# Side-chain replacements in an antibody Fv against a Treponema KTSC domain-containing protein

The starting design was an antibody Fv with no reliably modelled position on its target, a KTSC domain-containing protein from Treponema. All structures and binding effects here were computed, not measured.

Target (possibly one domain of the protein): MTRDEFKVLVEVRRSFDFNLLGKTWMLNVERTSDGGTEILFGEQYSVPEHYENFTHLMADARVGNKFLREALTDIQ

Starting design: VH: DVQLQESGPSLVKPSQTLSLTCSVTGDSITIEFWSWIRKFPGNRLEYMGYVYDDEDTYYNPSLKSRISITRDTSKNQYYLDLNSVTTEDTATYYCANLDGDYWGQGTLVTVSA VL: DIVLTQSPATLSVTPGNSVSLSCRASQSIKEDLHWYQQKSHESPRLLIKFADTLESGIPSRFSGSGSGTDFTLSINSVETEDFGMYFCQQQNYLYFTFGGGTKLEIK

Predicted starting complex, target first:
């Protein structure tokens, strides 16, 4: 999927999993104590990493030896 | 194929604003990390910042009070404004999209009285 | 902030010999270290991401290794086209950081 489509998915679903590179990945959008949001992302059954927003997720998130932003077209 | 090209003045006086344009061809400006990077005469690189979309920009803390990066999707361009320049801002300026490792050719800007 | 220290500043080599370039981070960055090449009068290009993953189209004589704080770029049998600057780079959402660079030049 495109980066724009993935952004819409995150905004609409707020909690979902997907298959990528033979693994299951979990994404959750959580509220913070200051009234904002954050994104939790990681491999299923692992402690997720925390991202301030979608831009931070796209900047830093890793799936194996790729950035998540590079692998969006492979999401099942 | 994506191509990036810098344009703007090659000479700027101290205390003025340096304004550069990056023109993108071969694809539309999307939600990606549209960046400015500069190389100083000593061959050191400095990442200056990016515009991701109209609401999401990031600036190197050493430049934060002086820098603005904006985009115009209708012209398929993004821009650098660096205020209050000094001779220490003399460098080759690159526009770049690091998502796909696309770089402009670079433009030398000299800040001189 | 994370500082990337590259050594040596200049490395002179005869074509055909092999070399290693060092990059040291001021604190652990795991494997989030990337290598760029910039030849004279050219723009930088990405060679290696995540310490050891070679980018598509980069010759196999380039390789990378390391994790944590100590990283190495190796060039097996240097060719004349390899002379130029090499930068290590790490990124954090807030900013990207380059090392000071290593100049690879003909001996």
């Amino acid at each position: 999927m495109t980066r724009d489509e993935f952004k819409v998915l995150v905004e609409v679903r707020r909690s979902f999993d997907f298959n990528l590179l033979g693994k299951t990945w979990m994404l959750n959008v959580e509220r913070t104590s200051d009234g904002g949001t954050e994104i939790l992302f990681g491999e299923q059954y692992s402690v997720p990493e925390h991202y301030e927003n979608f831009t931070h997720l796209m900047a830093d998130a890793r799936v194996g030896n790729k950035f998540l932003r590079e692998a969006l077209t492979d999401i099942q | 194929d994506v191509q990036l090209q810098e344009s703007g003045p090659s000479l700027v006086k101290p205390s003025q604003t340096l304004s550069l344009t990056c023109s993108v061809t071969g694809d539309s400006i999307t939600i990606e990390f549209w960046s400015w990077i500069r190389k100083f005469p000593g061959n050191r690189l400095e990442y200056m910042g990016y515009v991701y979309d109209d609401e999401d920009t990031y600036y190197n803390p050493s430049l934060k009070s002086r820098i603005s990066i904006t985009r115009d999707t209708s012209k398929n361009q993004y821009y650098l404004d660096l205020n209050s320049v000094t001779t220490e801002d003399t460098a080759t300026y690159y526009c770049a999209n690091l998502d796909g490792d696309y770089w402009g050719q670079g433009t030398l800007v000299t800040v001189s009285a | 902030d994370i500082v990337l220290t590259q050594s040596p500043a200049t490395l002179s080599v005869t074509p055909g010999n092999s070399v290693s370039l060092s990059c040291r981070a001021s604190q652990s960055i795991k494997e989030d270290l990337h290598w760029y090449q910039q030849k004279s009068h050219e723009s930088p290009r990405l060679l290696i991401k995540f310490a050891d993953t070679l980018e598509s189209g980069i010759p196999s004589r380039f390789s990378g290794s390391g994790s944590g704080t100590d990283f190495t770029l190796s060039i097996n049998s240097v060719e004349t086209e390899d002379f130029g600057m090499y930068f290590c780079q790490q990124q954090n959402y807030l900013y990207f950081t380059f090392g000071g660079g290593t100049k690879l030049e003909i001996k």

H: and L: mark the binder's heavy and light chains, and residues without a prefix belong to the target. Numbering is sequential along each chain. Each mutant was built on the running best and compared with it.

## 1. H:Phe33→Ile/H:Asp99→Ala

This mutant removed an aromatic ring from CDR-H1 and a negative charge from CDR-H3, neither of which had assignable contacts. Predicted binding moved downward, so the starting design stayed. The mutant found no definite position either, leaving no contacts to explain the drop.

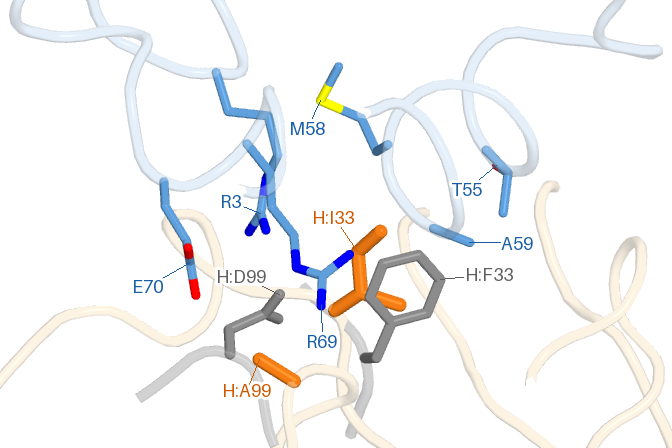
H:Phe33→Ile/H:Asp99→Ala, with old side chains in gray, new ones in orange and target residues, including Thr55, Met58 and Arg69, in blue. Only one of the repeated predictions is pictured each time, with dashes for its possible hydrogen bonds; a bond that most other predictions lack is treated as absent in the text.

## 2. H:Phe33→Tyr/H:Tyr52→Asn

The same CDR-H1 ring gained a hydroxyl, while a CDR-H2 tyrosine, its partners also unknown, became a small amide. The pair was predicted to disfavor complex formation and was dropped. Docking remained uncertain, so the cost could not be traced to either site.

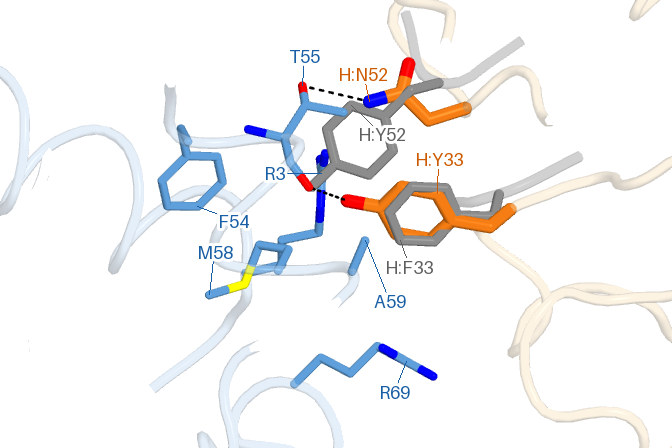
H:Phe33→Tyr/H:Tyr52→Asn with target Arg3, Thr55, Met58 and Arg69.

## 3. L:Phe50→Leu/L:Tyr93→Leu

Two aromatics with no established contacts, in CDR-L2 and CDR-L3, became leucine. With these replacements, modelled affinity slipped, and the starting design remained the running best. No dependable interface emerged. Leucine is hydrophobic but lacks a flat ring face, which may have mattered at either position.

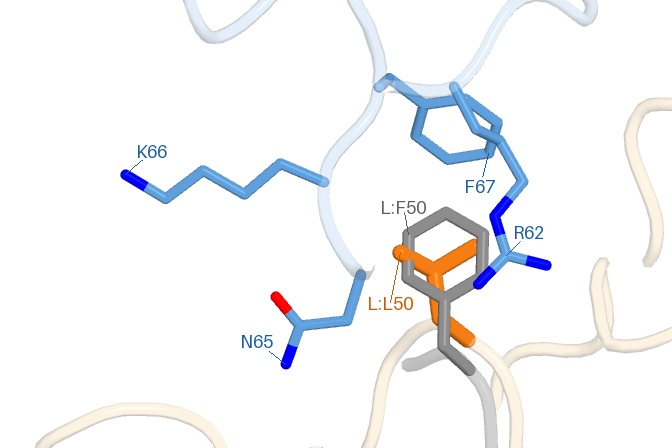
L:Phe50→Leu with target Arg62, Asn65, Lys66 and Phe67.

## 4. H:Ile31→Tyr/H:Asp99→Ser

A branched CDR-H1 residue became aromatic, and the CDR-H3 carboxylate became a small hydroxyl. Neither old residue had a known partner. In the model the pair appeared beneficial to binding, and it became the running best.

The Fv now sat in a defined position. H:Tyr31 rested against Asp4 and Lys7 on a target helix, and H:Ser99 lay against Arg69 and hydrogen-bonded to it. Tyrosine plausibly supplied a broader packing surface and serine a compact polar partner, but their contributions could not be separated.

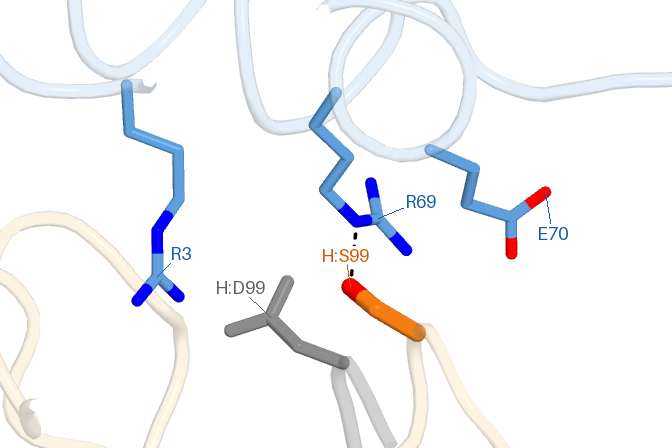
H:Asp99→Ser with target Arg3, Arg69 and Glu70.

## 5. H:Ser28→Trp/H:Phe33→Trp

Tryptophan went into two CDR-H1 sites. H:Ser28 had made a backbone hydrogen bond with Arg3, and H:Phe33 had nestled among Thr55, Met58, Ala59 and Arg69. The predicted outcome was a steep decline, and the mutant was discarded. The defined binding position was lost, possibly because an indole was too bulky for the space around H:Phe33.

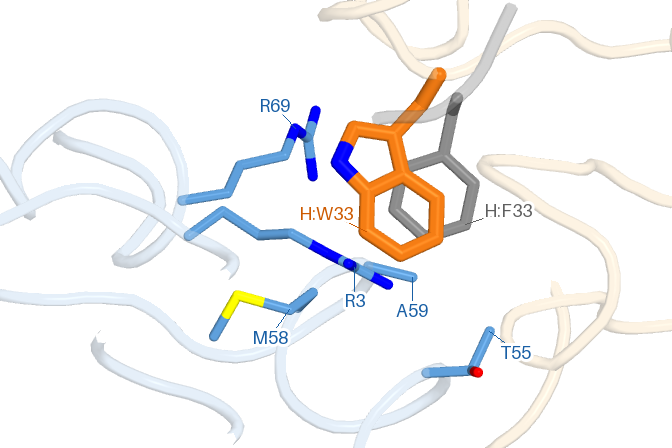
H:Phe33→Trp with target Thr55, Met58, Ala59 and Arg69.

## 6. H:Ser28→Asp/H:Ser99→Gly

Both serines had been hydrogen-bonded, H:Ser28 in a backbone bond with Arg3 and H:Ser99 with Arg69. Weaker binding was computed for their replacements, so the running best stood. The complex became ill-defined. Glycine has no hydroxyl and loosens a loop, which could have undone the Arg69 contact, though the added aspartate may also have contributed.

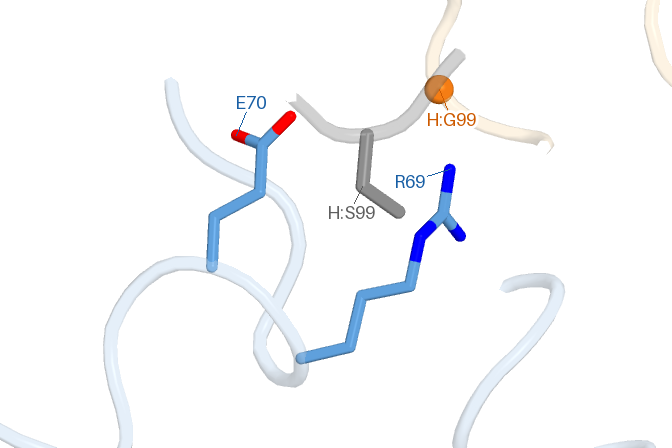
H:Ser99→Gly, overlaid on the earlier design's pose, with target Arg69 and Glu70.

## 7. H:Tyr31→Ile/H:Thr57→His/H:Ser99→Asp

This mutant restored two starting residues and altered CDR-H2. H:Tyr31 had touched Asp4 and Lys7, H:Ser99 had bonded to Arg69, and H:Thr57 had no consistent partner. The predicted direction for binding was sharply downward, and nothing was kept.

Like the starting design, this Fv had no settled position, suggesting that one or both replacements from mutant 4 mattered, although the histidine was not tested alone. An aspartate near Arg69 might look attractive, but the neighboring Glu70 could repel it.

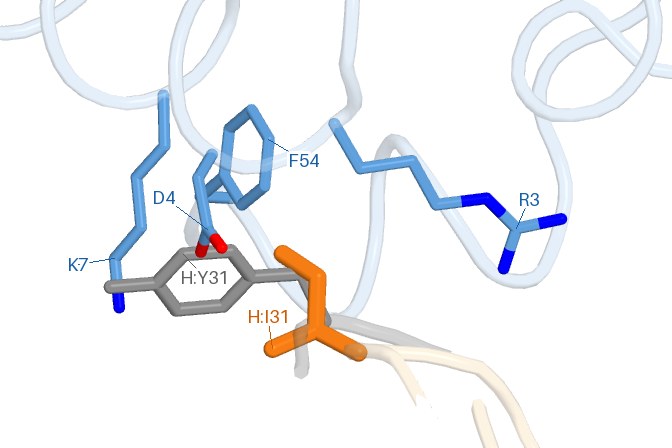
H:Tyr31→Ile with target Arg3, Asp4, Lys7 and Phe54.

## 8. H:Tyr50→Phe/H:Asp56→Lys/L:Phe50→Trp

In CDR-H2, H:Tyr50 had grazed Thr55 and H:Asp56 had hydrogen-bonded to it. L:Phe50 had lain against the target loop residues Arg62, Asn65, Lys66 and Phe67. The three replacements were predicted to strongly disfavor complex formation and were set aside.

No reliable arrangement remained. Lysine cannot accept a hydrogen bond as aspartate does, and tryptophan may have crowded the loop, so either could account for the loss.

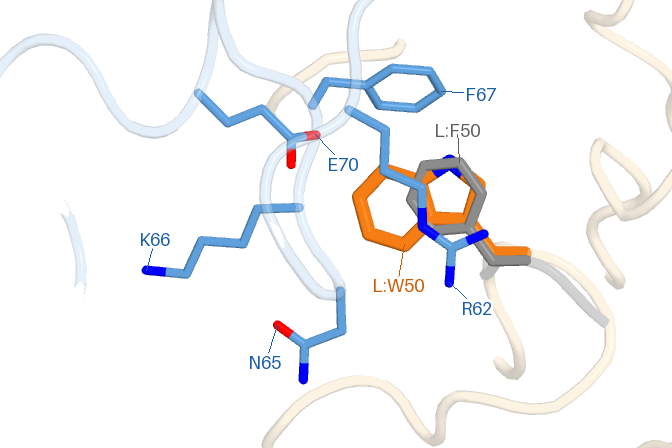
L:Phe50→Trp, overlaid on the earlier design's pose, with target Arg62, Asn65, Lys66 and Phe67.

## 9. H:Ser28→Thr/H:Leu98→Met/L:Thr53→Val

H:Ser28 had its backbone bond with Arg3, H:Leu98 in CDR-H3 had no lasting contact, and L:Thr53 in CDR-L2 leaned on Asn65. With these three conservative replacements, predicted affinity climbed, and all were carried forward.

H:Thr28 kept the backbone bond, H:Met98 found no regular partner, and L:Val53 still met Asn65. The unchanged contacts did not explain the gain.

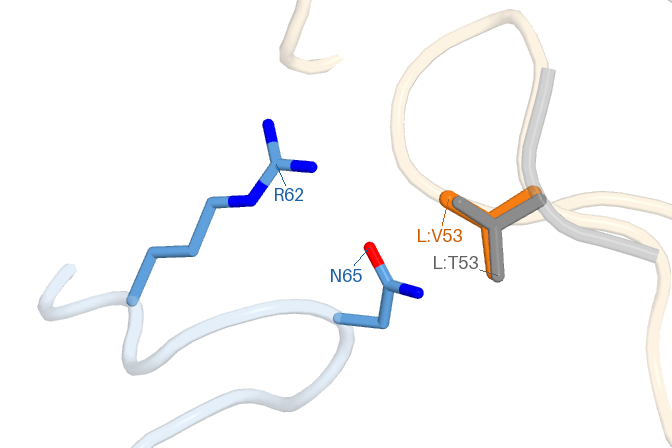
L:Thr53→Val with target Arg62 and Asn65.

## 10. L:Tyr95→Gln/L:Phe96→Val

Two CDR-L3 aromatics, neither in sustained contact with the target, gave way to smaller residues. The change appeared beneficial to modelled binding, making this the running best.

The new residues did not engage the target either. Elsewhere, however, H:Tyr31 gained a hydrogen bond to Asp4 and L:Tyr93 settled against Ala59. Removing bulk may have let the contacting loops seat better.

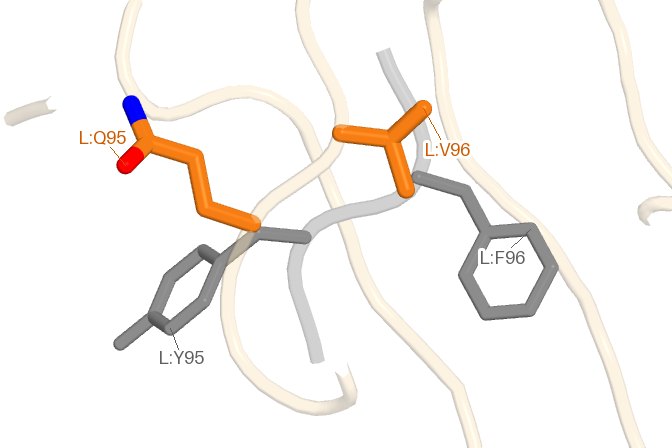
L:Tyr95→Gln/L:Phe96→Val, with no target residue near enough to be drawn.

## 11. L:Lys30→Gln/L:Asn92→Ser

L:Lys30 in CDR-L1 had formed a salt bridge with Glu49 on a target strand, while L:Asn92 in CDR-L3 only brushed Asp60. Replacing them brought a large decline in predicted binding, and the running best was unchanged.

L:Gln30 scarcely reached Glu49, L:Ser92 still brushed Asp60, and L:Tyr93 lost its contact with Ala59. The missing salt bridge was the likeliest cause, since neutral glutamine offers a carboxylate no countercharge.

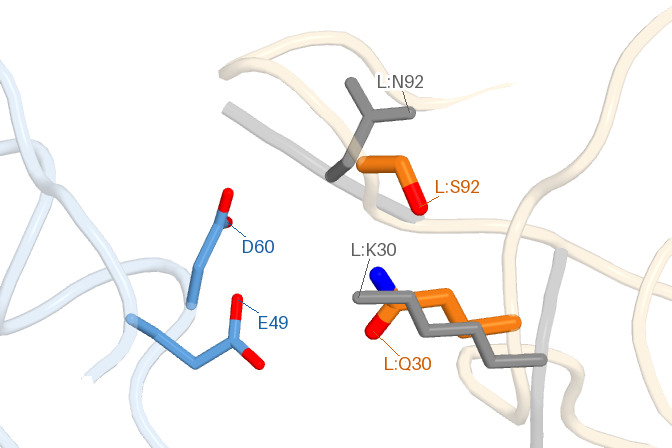
L:Lys30→Gln/L:Asn92→Ser with target Glu49 and Asp60.

## 12. H:Tyr52→Leu/L:Phe50→Arg

H:Tyr52 had hydrogen-bonded to Arg3 while covering Thr55 and Met58, and L:Phe50 had rested on the loop from Arg62 to Phe67. Much weaker binding was computed, so both aromatics stayed.

The mutant could not be placed with any certainty. Leucine cannot reproduce tyrosine's combination of ring and hydroxyl, and arginine would probably be repelled by Arg62 and Lys66.

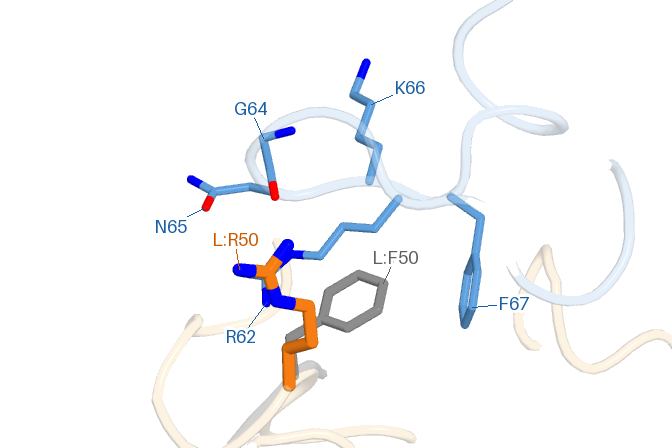
L:Phe50→Arg, overlaid on the earlier design's pose, with target Arg62, Asn65, Lys66 and Phe67.

## 13. H:Asp101→Lys/L:Asn92→Ser

H:Asp101 in CDR-H3 had sat close to another carboxylate, Glu70, and L:Asn92 had made glancing contact with Asp60. Predicted binding moved upward, and both replacements joined the running best.

H:Lys101 made no persistent contact, L:Ser92 still skimmed Asp60, and a salt bridge between L:Lys49 and Glu70 disappeared. Relief of charge repulsion was the most plausible benefit, especially as L:Ser92 had also appeared in the unfavorable mutant 11, but neither replacement was tested alone.

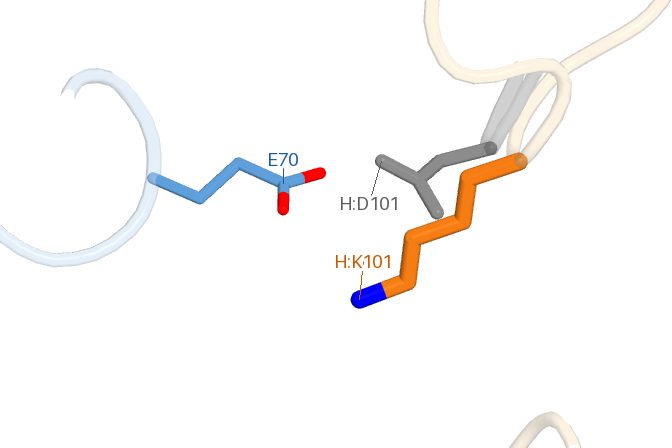
H:Asp101→Lys with target Glu70.

## 14. H:Phe33→Ile/H:Met98→Leu/H:Ser99→Ala

H:Phe33 had sat among Thr55, Met58, Ala59 and Arg69. By now H:Met98 just reached Arg69, and H:Ser99 hydrogen-bonded to both Arg69 and Glu70. The replacements appeared highly detrimental to predicted binding and were dropped.

The Fv lost its defined position. Earlier designs had docked with H:Leu98, so suspicion fell on the missing ring and hydroxyl.

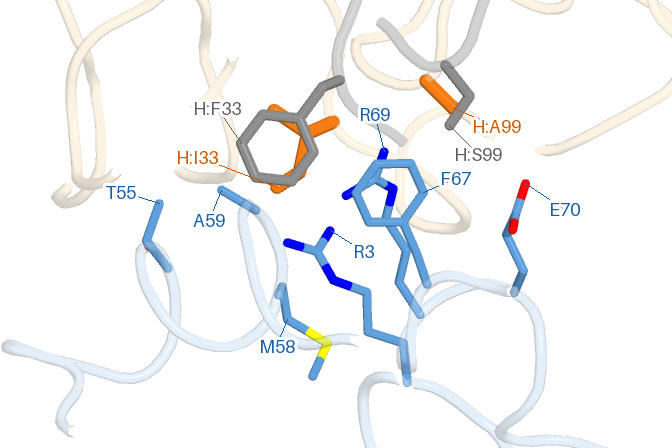
H:Phe33→Ile/H:Ser99→Ala with target Thr55, Met58, Arg69 and Glu70.

## 15. H:Ser99→Lys/L:Ser92→Asn

Lysine replaced the serine bonded to Arg69 and Glu70, and the light-chain position beside Asp60 returned to asparagine. The computed outcome was a severe decline in binding, and neither was kept.

No trustworthy complex resulted. Since L:Asn92 had been compatible with docking before, the lysine was the likelier problem. It might suit Glu70, but it would put a long, positive side chain beside Arg69.

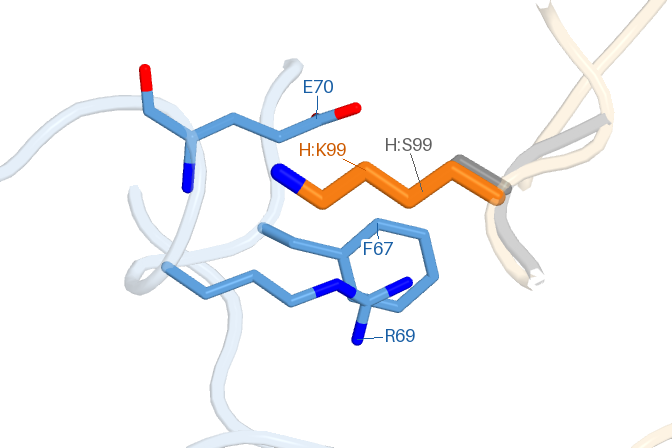
H:Ser99→Lys, overlaid on the earlier design's pose, with target Phe67, Arg69 and Glu70.

## 16. H:Asp53→Ser/L:Phe50→Pro

H:Asp53 in CDR-H2 had formed a salt bridge with Arg3, and L:Phe50 had covered Arg62, Asn65, Lys66 and Phe67. The calculation gave far weaker binding, leaving the running best in place.

The mutant's orientation was unresolved. Serine gave up the charge pairing, while proline removed an aromatic face and may have distorted CDR-L2. Either could have been costly.

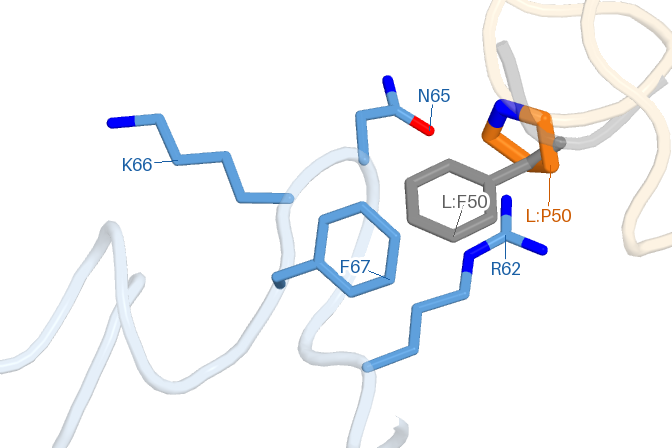
L:Phe50→Pro, overlaid on the earlier design's pose, with target Arg62, Asn65, Lys66 and Phe67.

## 17. H:Phe33→Asp/L:Tyr93→Ser

H:Phe33 had occupied the patch around Met58. L:Tyr93 had lain along Thr55, His56 and Ala59, with a hydrogen bond to Asn53 and a backbone hydrogen bond with Asp60. With both replaced, expected affinity fell steeply, and the mutant was discarded.

No clear binding mode survived. The two rings had covered the same helical stretch of the target, and small polar side chains probably could not fill that space.

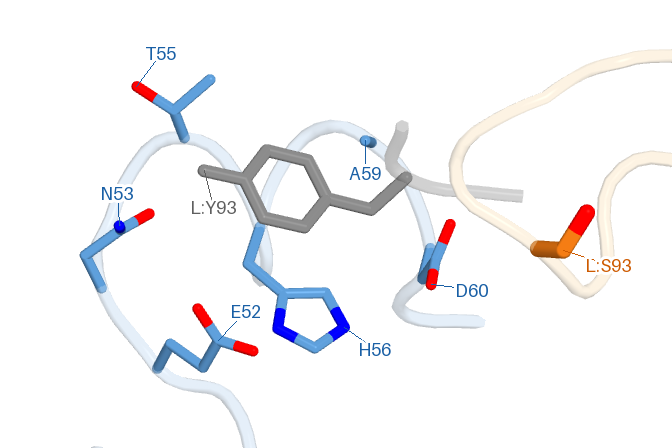
L:Tyr93→Ser, overlaid on the earlier design's pose, with target Asn53, Thr55, His56, Ala59 and Asp60.

## 18. H:Phe33→Tyr/L:Lys49→Ile

A hydroxyl was added to the ring facing Thr55, Met58, Ala59 and Arg69, and a framework lysine that lightly touched Asn65 became isoleucine. Computed binding was much weaker, and the pair was not kept.

The Fv again lacked a dependable position. Burying a hydroxyl without a partner would be costly, which would also fit mutant 2, but the framework replacement could have disturbed the adjacent L:Phe50.

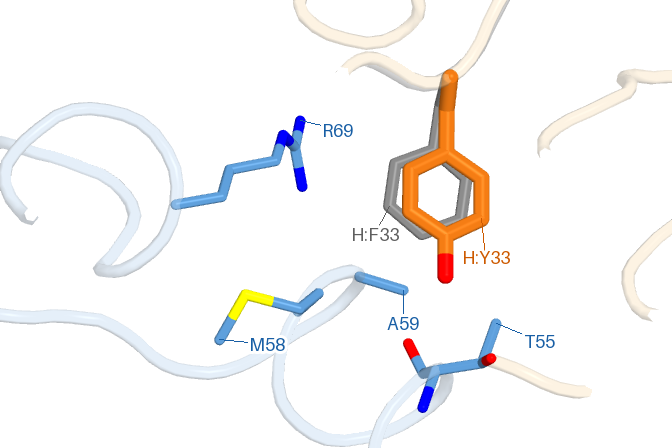
H:Phe33→Tyr, overlaid on the earlier design's pose, with target Thr55, Met58, Ala59 and Arg69.

## The overall best and what the predictions favored

Mutant 13 was the overall best, carrying its own replacements and those of mutants 4, 9 and 10. It had a well-defined modelled interface and far better predicted binding than the start.

Final design: VH: DVQLQESGPSLVKPSQTLSLTCSVTGDTITYEFWSWIRKFPGNRLEYMGYVYDDEDTYYNPSLKSRISITRDTSKNQYYLDLNSVTTEDTATYYCANMSGKYWGQGTLVTVSA VL: DIVLTQSPATLSVTPGNSVSLSCRASQSIKEDLHWYQQKSHESPRLLIKFADVLESGIPSRFSGSGSGTDFTLSINSVETEDFGMYFCQQQSYLQVTFGGGTKLEIK

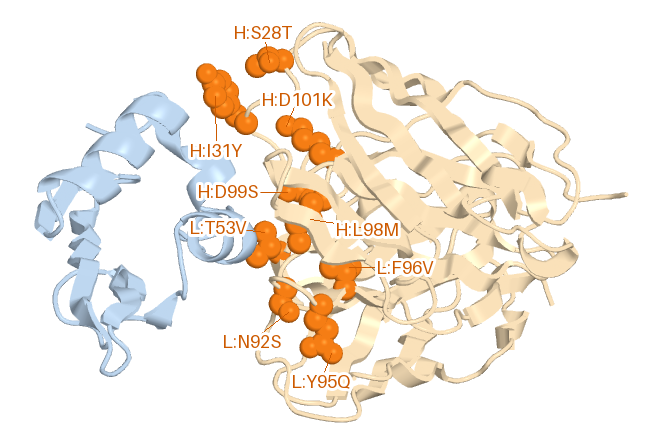
The whole final complex, with the target pale blue, the binder pale orange and side chains that differ from the start as orange spheres.

The predictions favored aromatic cover for the target helix around Thr55, Met58 and Ala59, supplied by H:Phe33, H:Tyr52 and L:Tyr93, with the tyrosines also bonding to Arg3 and Asn53, respectively. H:Tyr31 met Arg3 and Asp4, while L:Phe50 covered the loop from Arg62 to Phe67, with L:Val53 alongside at Asn65.

Around these rings, the favored design matched charges, pairing H:Glu32 with Arg69, H:Asp53 with Arg3 and L:Lys30 with Glu49. H:Asp56 hydrogen-bonded to Thr55. Where the target set opposite charges side by side, at Arg69 and Glu70, the small, neutral H:Ser99 bonded to both.

Because replacements always came in groups, the cautions for single positions are inferences. The predictions argued against resizing or adding polarity to H:Phe33 and L:Phe50, stripping the contacting tyrosines, breaking the salt bridges to Arg3 and Glu49, giving up the H:Ser99 hydroxyl, or placing a carboxylate beside Glu70.